# Designing a minibinder for a putative acyl carrier protein from Pseudomonas

Target sequence: MDKKTTIKHWLVAYIADLVGIDQAEVAQDVPFSTFGLDSAAVIGMTGDLSDWLSTEIDPTVVYEHPTIEALATHAWEASETAAA

Starting binder: SRDEREIRRARVRLIIAIRVLAEFIRKYAGQEGDPQIRRIGRQVVRFLLSSIENFANTIIEVRRRRANQ

In silico complex, binder last:
Amino acid sequence: MDKKTTIKHWLVAYIADLVGIDQAEVAQDVPFSTFGLDSAAVIGMTGDLSDWLSTEIDPTVVYEHPTIEALATHAWEASETAAA
Amino acid sequence: SRDEREIRRARVRLIIAIRVLAEFIRKYAGQEGDPQIRRIGRQVVRFLLSSIENFANTIIEVRRRRANQ
Repeated sequence: MDKKTTIKHWLVAYIADLVGIDQAEVAQDVPFSTFGLDSAAVIGMTGDLSDWLSTEIDPTVVYEHPTIEALATHAWEASETAAA
Repeated sequence: SRDEREIRRARVRLIIAIRVLAEFIRKYAGQEGDPQIRRIGRQVVRFLLSSIENFANTIIEVRRRRANQ
């Protein structure tokens, strides 16, 4: 499984657990607010993502990348830049 | 200019971090028994502290670049 897909799956699992829904119910192309996540939850999720990837991700990027697809793409790009 | 954009970005991050912490405390005060709330709170505080450091470091770096020009 490629790195971007792995990041997407991590985010799906995180949100499913946080909200208490099945992973199949976590759409990857809708804003995080669709799941009832407030700013603190999204900041916390982004911080946990940064820790898991060992890559610094400015949590404010979620305001520009407010979906799993967009955030995973940004995080993947950030992790590739740090590895180079 | 690059300096102005860097300072503005750092300031916006800091303002967001302050607002997020204030709203977190308002909404979740007294709910610290929930492990998920504690984990979120720790990341929110960490985000604020890193945003303060980022802003200070941005100011210092801009000063250093201007002194070397």

All structures and effects on binding described here come from computational prediction, not from experiment.

## The first helix and the target's Asp38 to Tyr63 surface

Step 1 changes the binder's Ile16 to Glu and Lys27 to Leu, and predicted affinity rises. Ile16 rests against the target's Thr60 and Tyr63, whereas Glu keeps only the Tyr63 contact and adds a hydrogen bond to it. Leu27 trades a salt bridge with the target's Asp38 for simple packing, and binder Tyr28 now packs there too. The new hydrogen bond may help, but the two effects cannot be separated. Both substitutions enter the parent sequence, the best design so far.

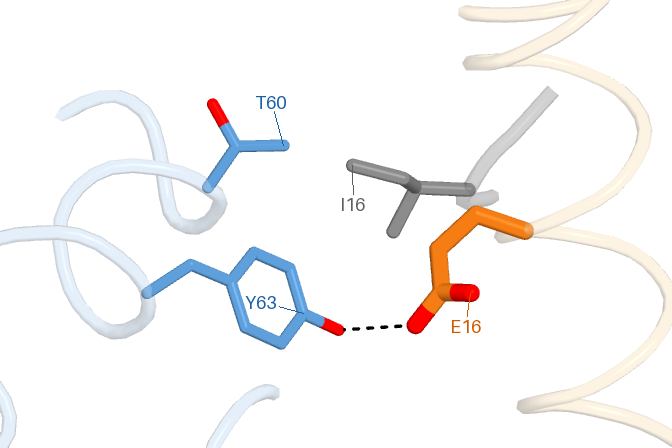
Ile16 to Glu beside Thr60 and Tyr63, with the old side chain gray, the new one orange and target residues blue. Here and below, any dashes link polar atoms that lie close in one sampled model; some don't hold up in repeat predictions, and the text doesn't count them.

Step 2, Val20 to Leu with Tyr28 to Phe, is strongly disfavored by the calculation. Val20 sits against the target's Ser39, Ala40 and Ile43, and Tyr28 hydrogen-bonds to Asp38. The variant has no reliable docked position. Leu may crowd a snug site, and Phe lacks the hydrogen-bonding hydroxyl, so either could be responsible.

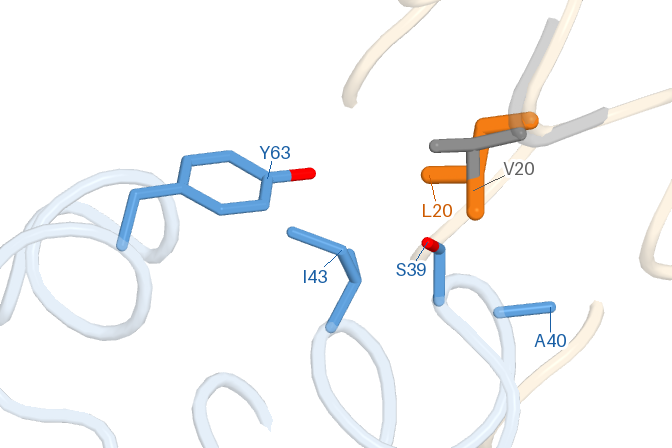
Val20 to Leu, overlaid on the earlier pose, near target Ser39, Ala40 and Ile43.

In step 3, Glu23 to Lys has a large negative predicted effect. Glu23 touches the target's Ser39 and lies near the like-charged Asp38, so a positive residue might seem a better partner. Yet the model cannot place this variant with confidence, which local charge does not explain.

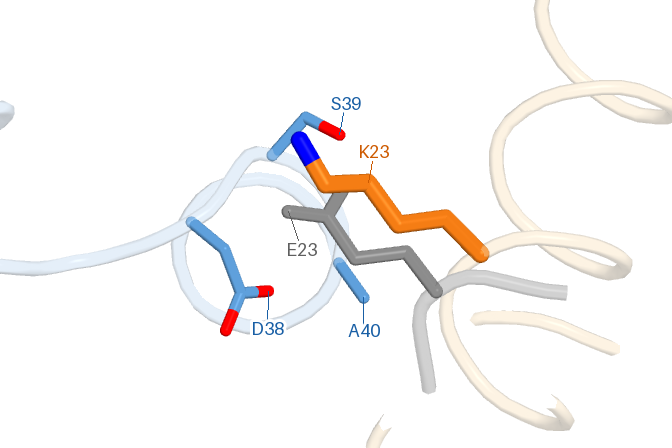
Glu23 to Lys near target Asp38, Ser39 and Ala40.

## Both helices around the target's Ala40

Step 4 combines Phe24 to Trp, Leu27 to Met and Ile40 to Phe, and the variant is predicted to bind much more weakly. In the parent sequence, the binder's Phe24 and Ile40 meet at the target's Ala40, while Leu27 lies against Asp38. No dependable complex emerges for the variant. An alanine lets the helices approach closely, so larger rings may not fit, though no substitution is tested alone.

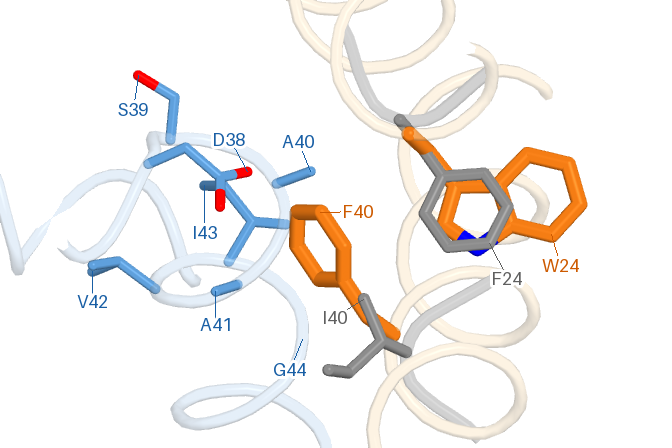
Ile40 to Phe and Phe24 to Trp, overlaid on the earlier pose, around target Ala40 and Ala41.

Predicted affinity falls steeply in step 5, which changes Arg13 to His, Val20 to Ser and Val44 to Trp. Arg13 forms a salt bridge with the target's Asp58, and both valines contact Ala40. The variant's placement is uncertain. Plausibly His cannot maintain the bridge, Ser gives up nonpolar packing, or Trp is too bulky.

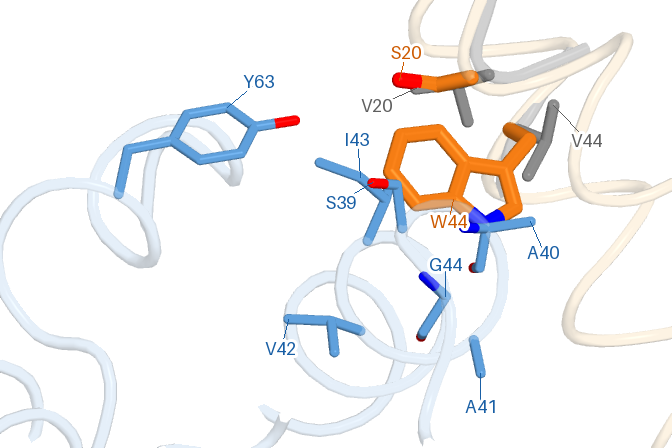
Val20 to Ser and Val44 to Trp, overlaid on the earlier pose, near target Ser39, Ala40 and Ile43.

Step 6 tries Glu23 to His, and the calculation strongly disfavors it. His packs against the target's Asp38 without Glu's like charge, the Ser39 contact disappears, and binder Arg39 gains packing with Asp48. These modest shifts do not account for so large a loss. As in step 3, removing the apparent repulsion is not enough.

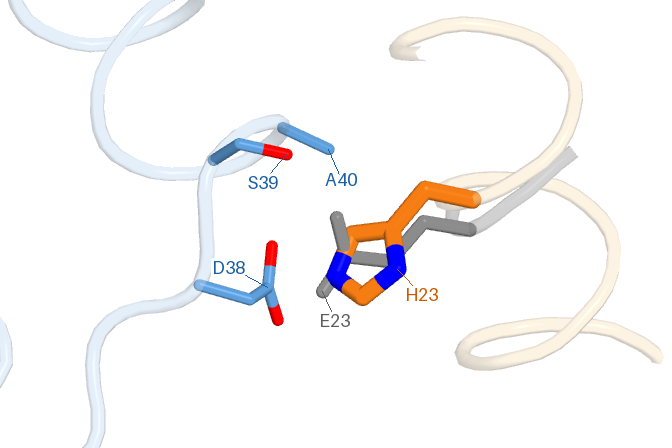
Glu23 to His near target Asp38, Ser39 and Ala40.

## The connecting loop and the helices on either side

Step 7, Asp34 to Asn in the binder's loop, is predicted to bind more tightly. Neither residue makes lasting contact with the target, but nearby Gln36 now packs against the target's Tyr14 and hydrogen-bonds to its backbone. Removing a negative charge may suit this acidic target or let the start of the second helix settle differently. Asn34 is carried forward.

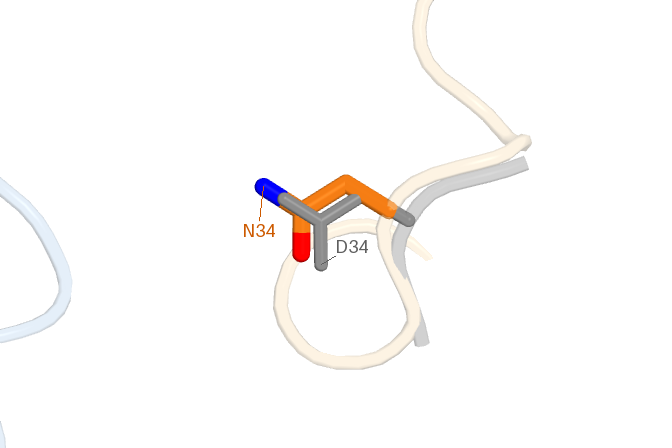
Asp34 to Asn, with no target residue close enough to show.

Step 8 pairs Glu23 to Lys with Phe47 to His, and the predicted effect is strongly negative. Glu23 now lies against the target's Asp38, while Phe47 covers a largely nonpolar patch formed by Ile43, Pro59 and Thr60. The variant yields no trustworthy pose. His is probably a poor match for that patch, but Lys23 has already been costly alone, so the cause is ambiguous.

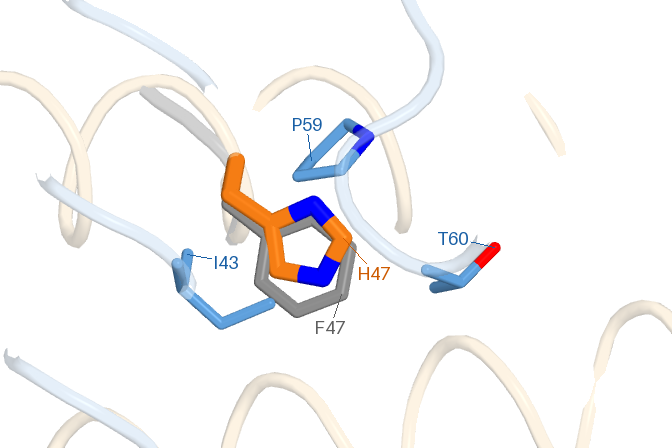
Phe47 to His, overlaid on the earlier pose, beside target Ile43, Pro59 and Thr60.

With Gln36 to Asn in step 9, predicted affinity falls. Asn still touches the target's Leu18 but loses both the packing and the backbone hydrogen bond with Tyr14. It offers the same amide on a side chain one carbon shorter, which suggests that reach matters here.

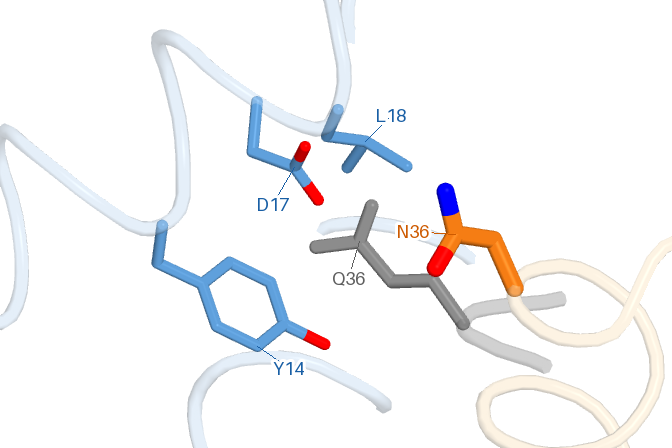
Gln36 to Asn near target Tyr14, Asp17 and Leu18.

Step 10 changes Arg19 to Phe, Glu23 to Lys and Ile60 to Glu, and is favored by the calculation. Arg19's hydrogen bond to the target's Ser39 is lost, and Phe makes no steady contact in its place. Lys23 packs against Asp38, relieving the like-charge pairing, while position 60 stays off the interface. The contrast with step 3 suggests that Lys23 depends on its surroundings, perhaps on losing the positive Arg19 one helical turn away. No single substitution can be credited, and all three join the parent sequence.

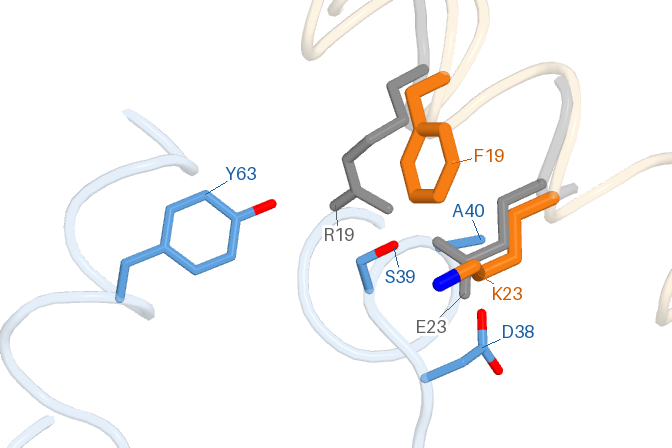
Glu23 to Lys and Arg19 to Phe near target Asp38, Ser39, Ala40 and Tyr63.

Step 11 makes Phe47 to His alone, and the design is predicted to bind far more weakly. The parent's packing against the target's Ile43, Pro59 and Thr60 gives way to an uncertain pose. This time the loss belongs to position 47, where a smaller, more polar ring apparently cannot replace Phe.

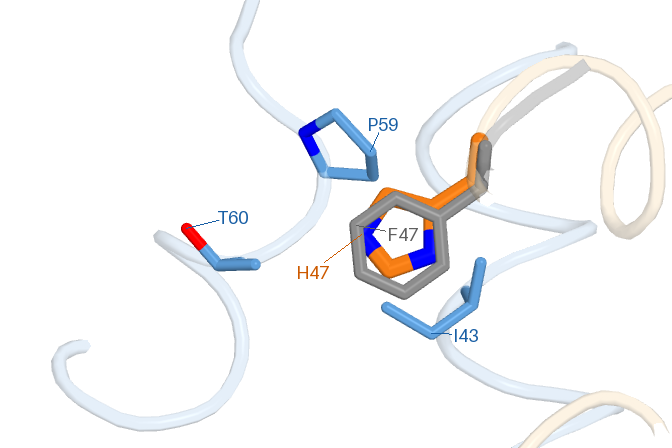
Phe47 to His in the updated binder, overlaid on the earlier pose, beside target Ile43, Pro59 and Thr60.

## Positions away from the contact surface

Step 12, Val12 to Ala with Phe55 to Leu, leaves predicted affinity about unchanged. Neither position, on the first and second helix respectively, touches the target consistently before or after. The parent sequence stays as it is.

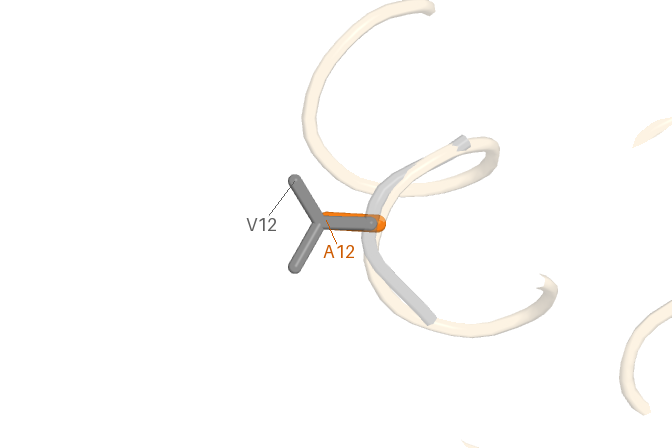
Val12 to Ala, with no target residue within drawing range.

In step 13, Phe55 to Leu alone is disfavored by the calculation. Neither side chain has a steady target contact, so the interface offers no explanation. Phe55 may support the binder's own fold, and Ala12 may have offset its loss in step 12.

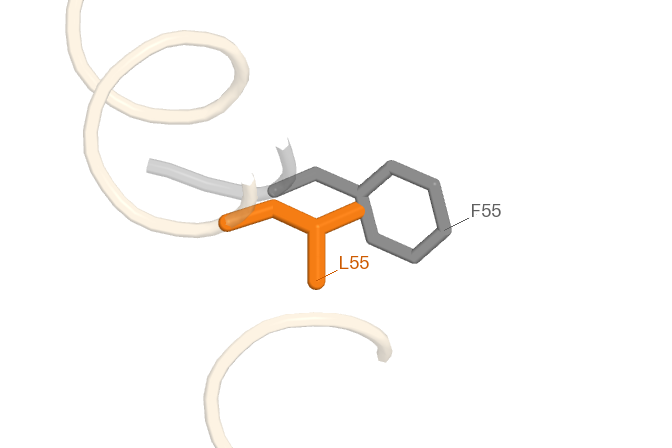
Phe55 to Leu, with no target residue near enough to draw.

## Contacts with the target's Asp38, Pro59 and Asp48

Step 14 changes Leu27 to Val, and the predicted effect is positive. Leu packs against the target's Asp38, whereas the shorter Val only grazes it. The gain comes with less contact, perhaps because a compact side chain leaves more room around the carboxylate. Val27 is kept.

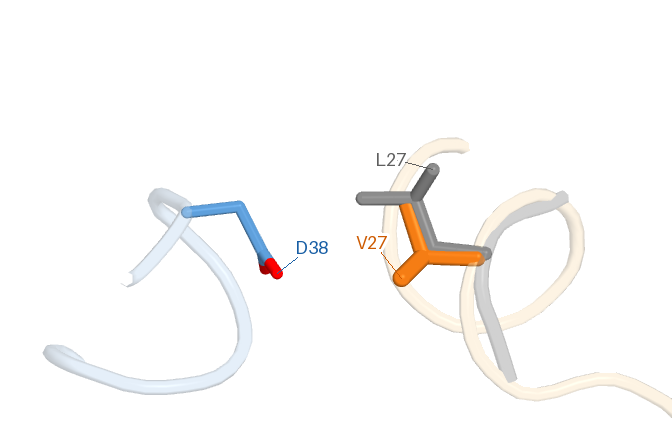
Leu27 to Val beside target Asp38.

Predicted affinity drops sharply with Phe47 to Pro in step 15. The ring that covers the target's Ile43, Pro59 and Thr60 is gone, and the model finds no convincing complex. Pro may also distort the second helix. Together with the His result, this points to a need for a large hydrophobic side chain.

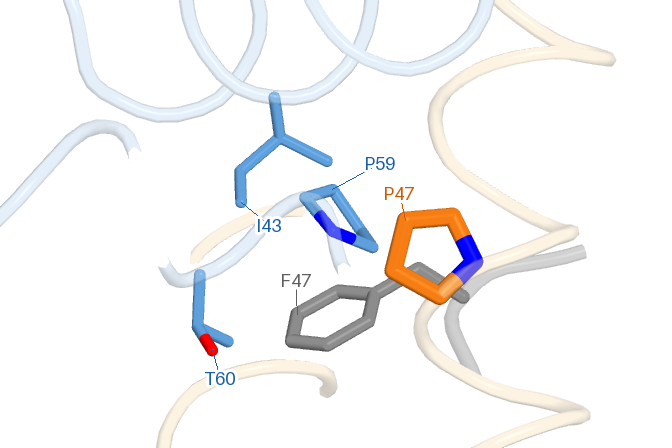
Phe47 to Pro, overlaid on the earlier pose, beside target Ile43, Pro59 and Thr60.

Step 16, Ile37 to Asn with Arg39 to His, is predicted to bind much more weakly. Asn loses Ile37's faint contact with the target's Leu18, and His only brushes Asp48, where Arg packs and forms a salt bridge. Binder Ile40 gains contact with Ala40, but Gln36 and Gln43 lose their hydrogen bonds to the backbone of the target's Tyr14 and Gly47. The lost bridge is a plausible cause, though either substitution could shift the helix.

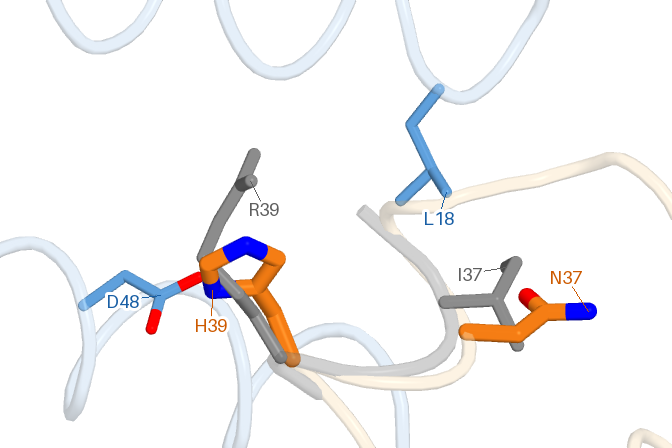
Arg39 to His and Ile37 to Asn near target Asp48 and Leu18.

## What the target wants from a binder

The best design is the parent sequence after step 14: SRDEREIRRARVRLIEAIFVLAKFIRVYAGQEGNPQIRRIGRQVVRFLLSSIENFANTIEEVRRRRANQ

It carries Glu16, Phe19, Lys23, Val27, Asn34 and Glu60. The calculation favors it greatly over the starting binder and models its interface with confidence.

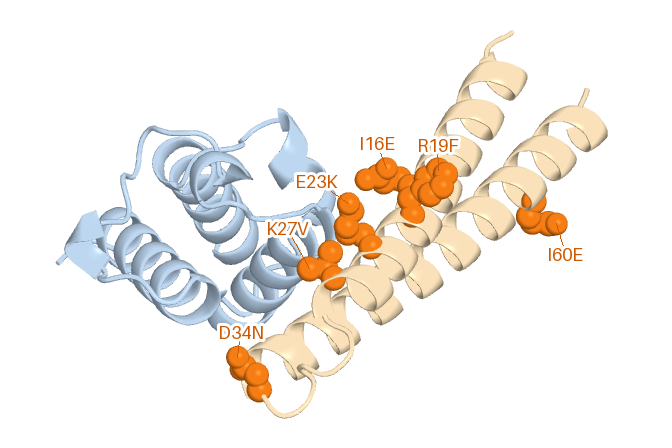
The final complex, with the target pale blue, the binder pale orange and side chains that differ from the start as orange spheres.

The predictions favor a close-fitting hydrophobic center. Binder Val20, Phe24, Ile40 and Val44 cover the target's Ser39 to Gly44 stretch, and every variant that enlarges one of them fares badly, although always alongside other substitutions. The clearest requirement is Phe47 against the target's Ile43, Pro59 and Thr60.

Around that center, the favored design uses long polar side chains. Binder Arg13, Arg39 and Arg46 pair with the target's Asp58, Asp48 and Asp51, respectively. Gln43 hydrogen-bonds to Asp48, Asp51 and the Gly47 backbone, Gln36 reaches the backbone of Tyr14 and Leu18, and Glu16 bonds to Tyr63. Near the target's Asp38, the predictions support keeping Tyr28's hydrogen bond and prefer Val to Leu at position 27. In the binder's loop, they prefer neutral Asn34 to Asp.

The calculations argue against added bulk around the target's Ala40, His or Pro at binder position 47, shortening Gln36, and changing Phe55 to Leu alone. They also caution against charge matching in isolation, since Lys23 is favored only in the company of other substitutions.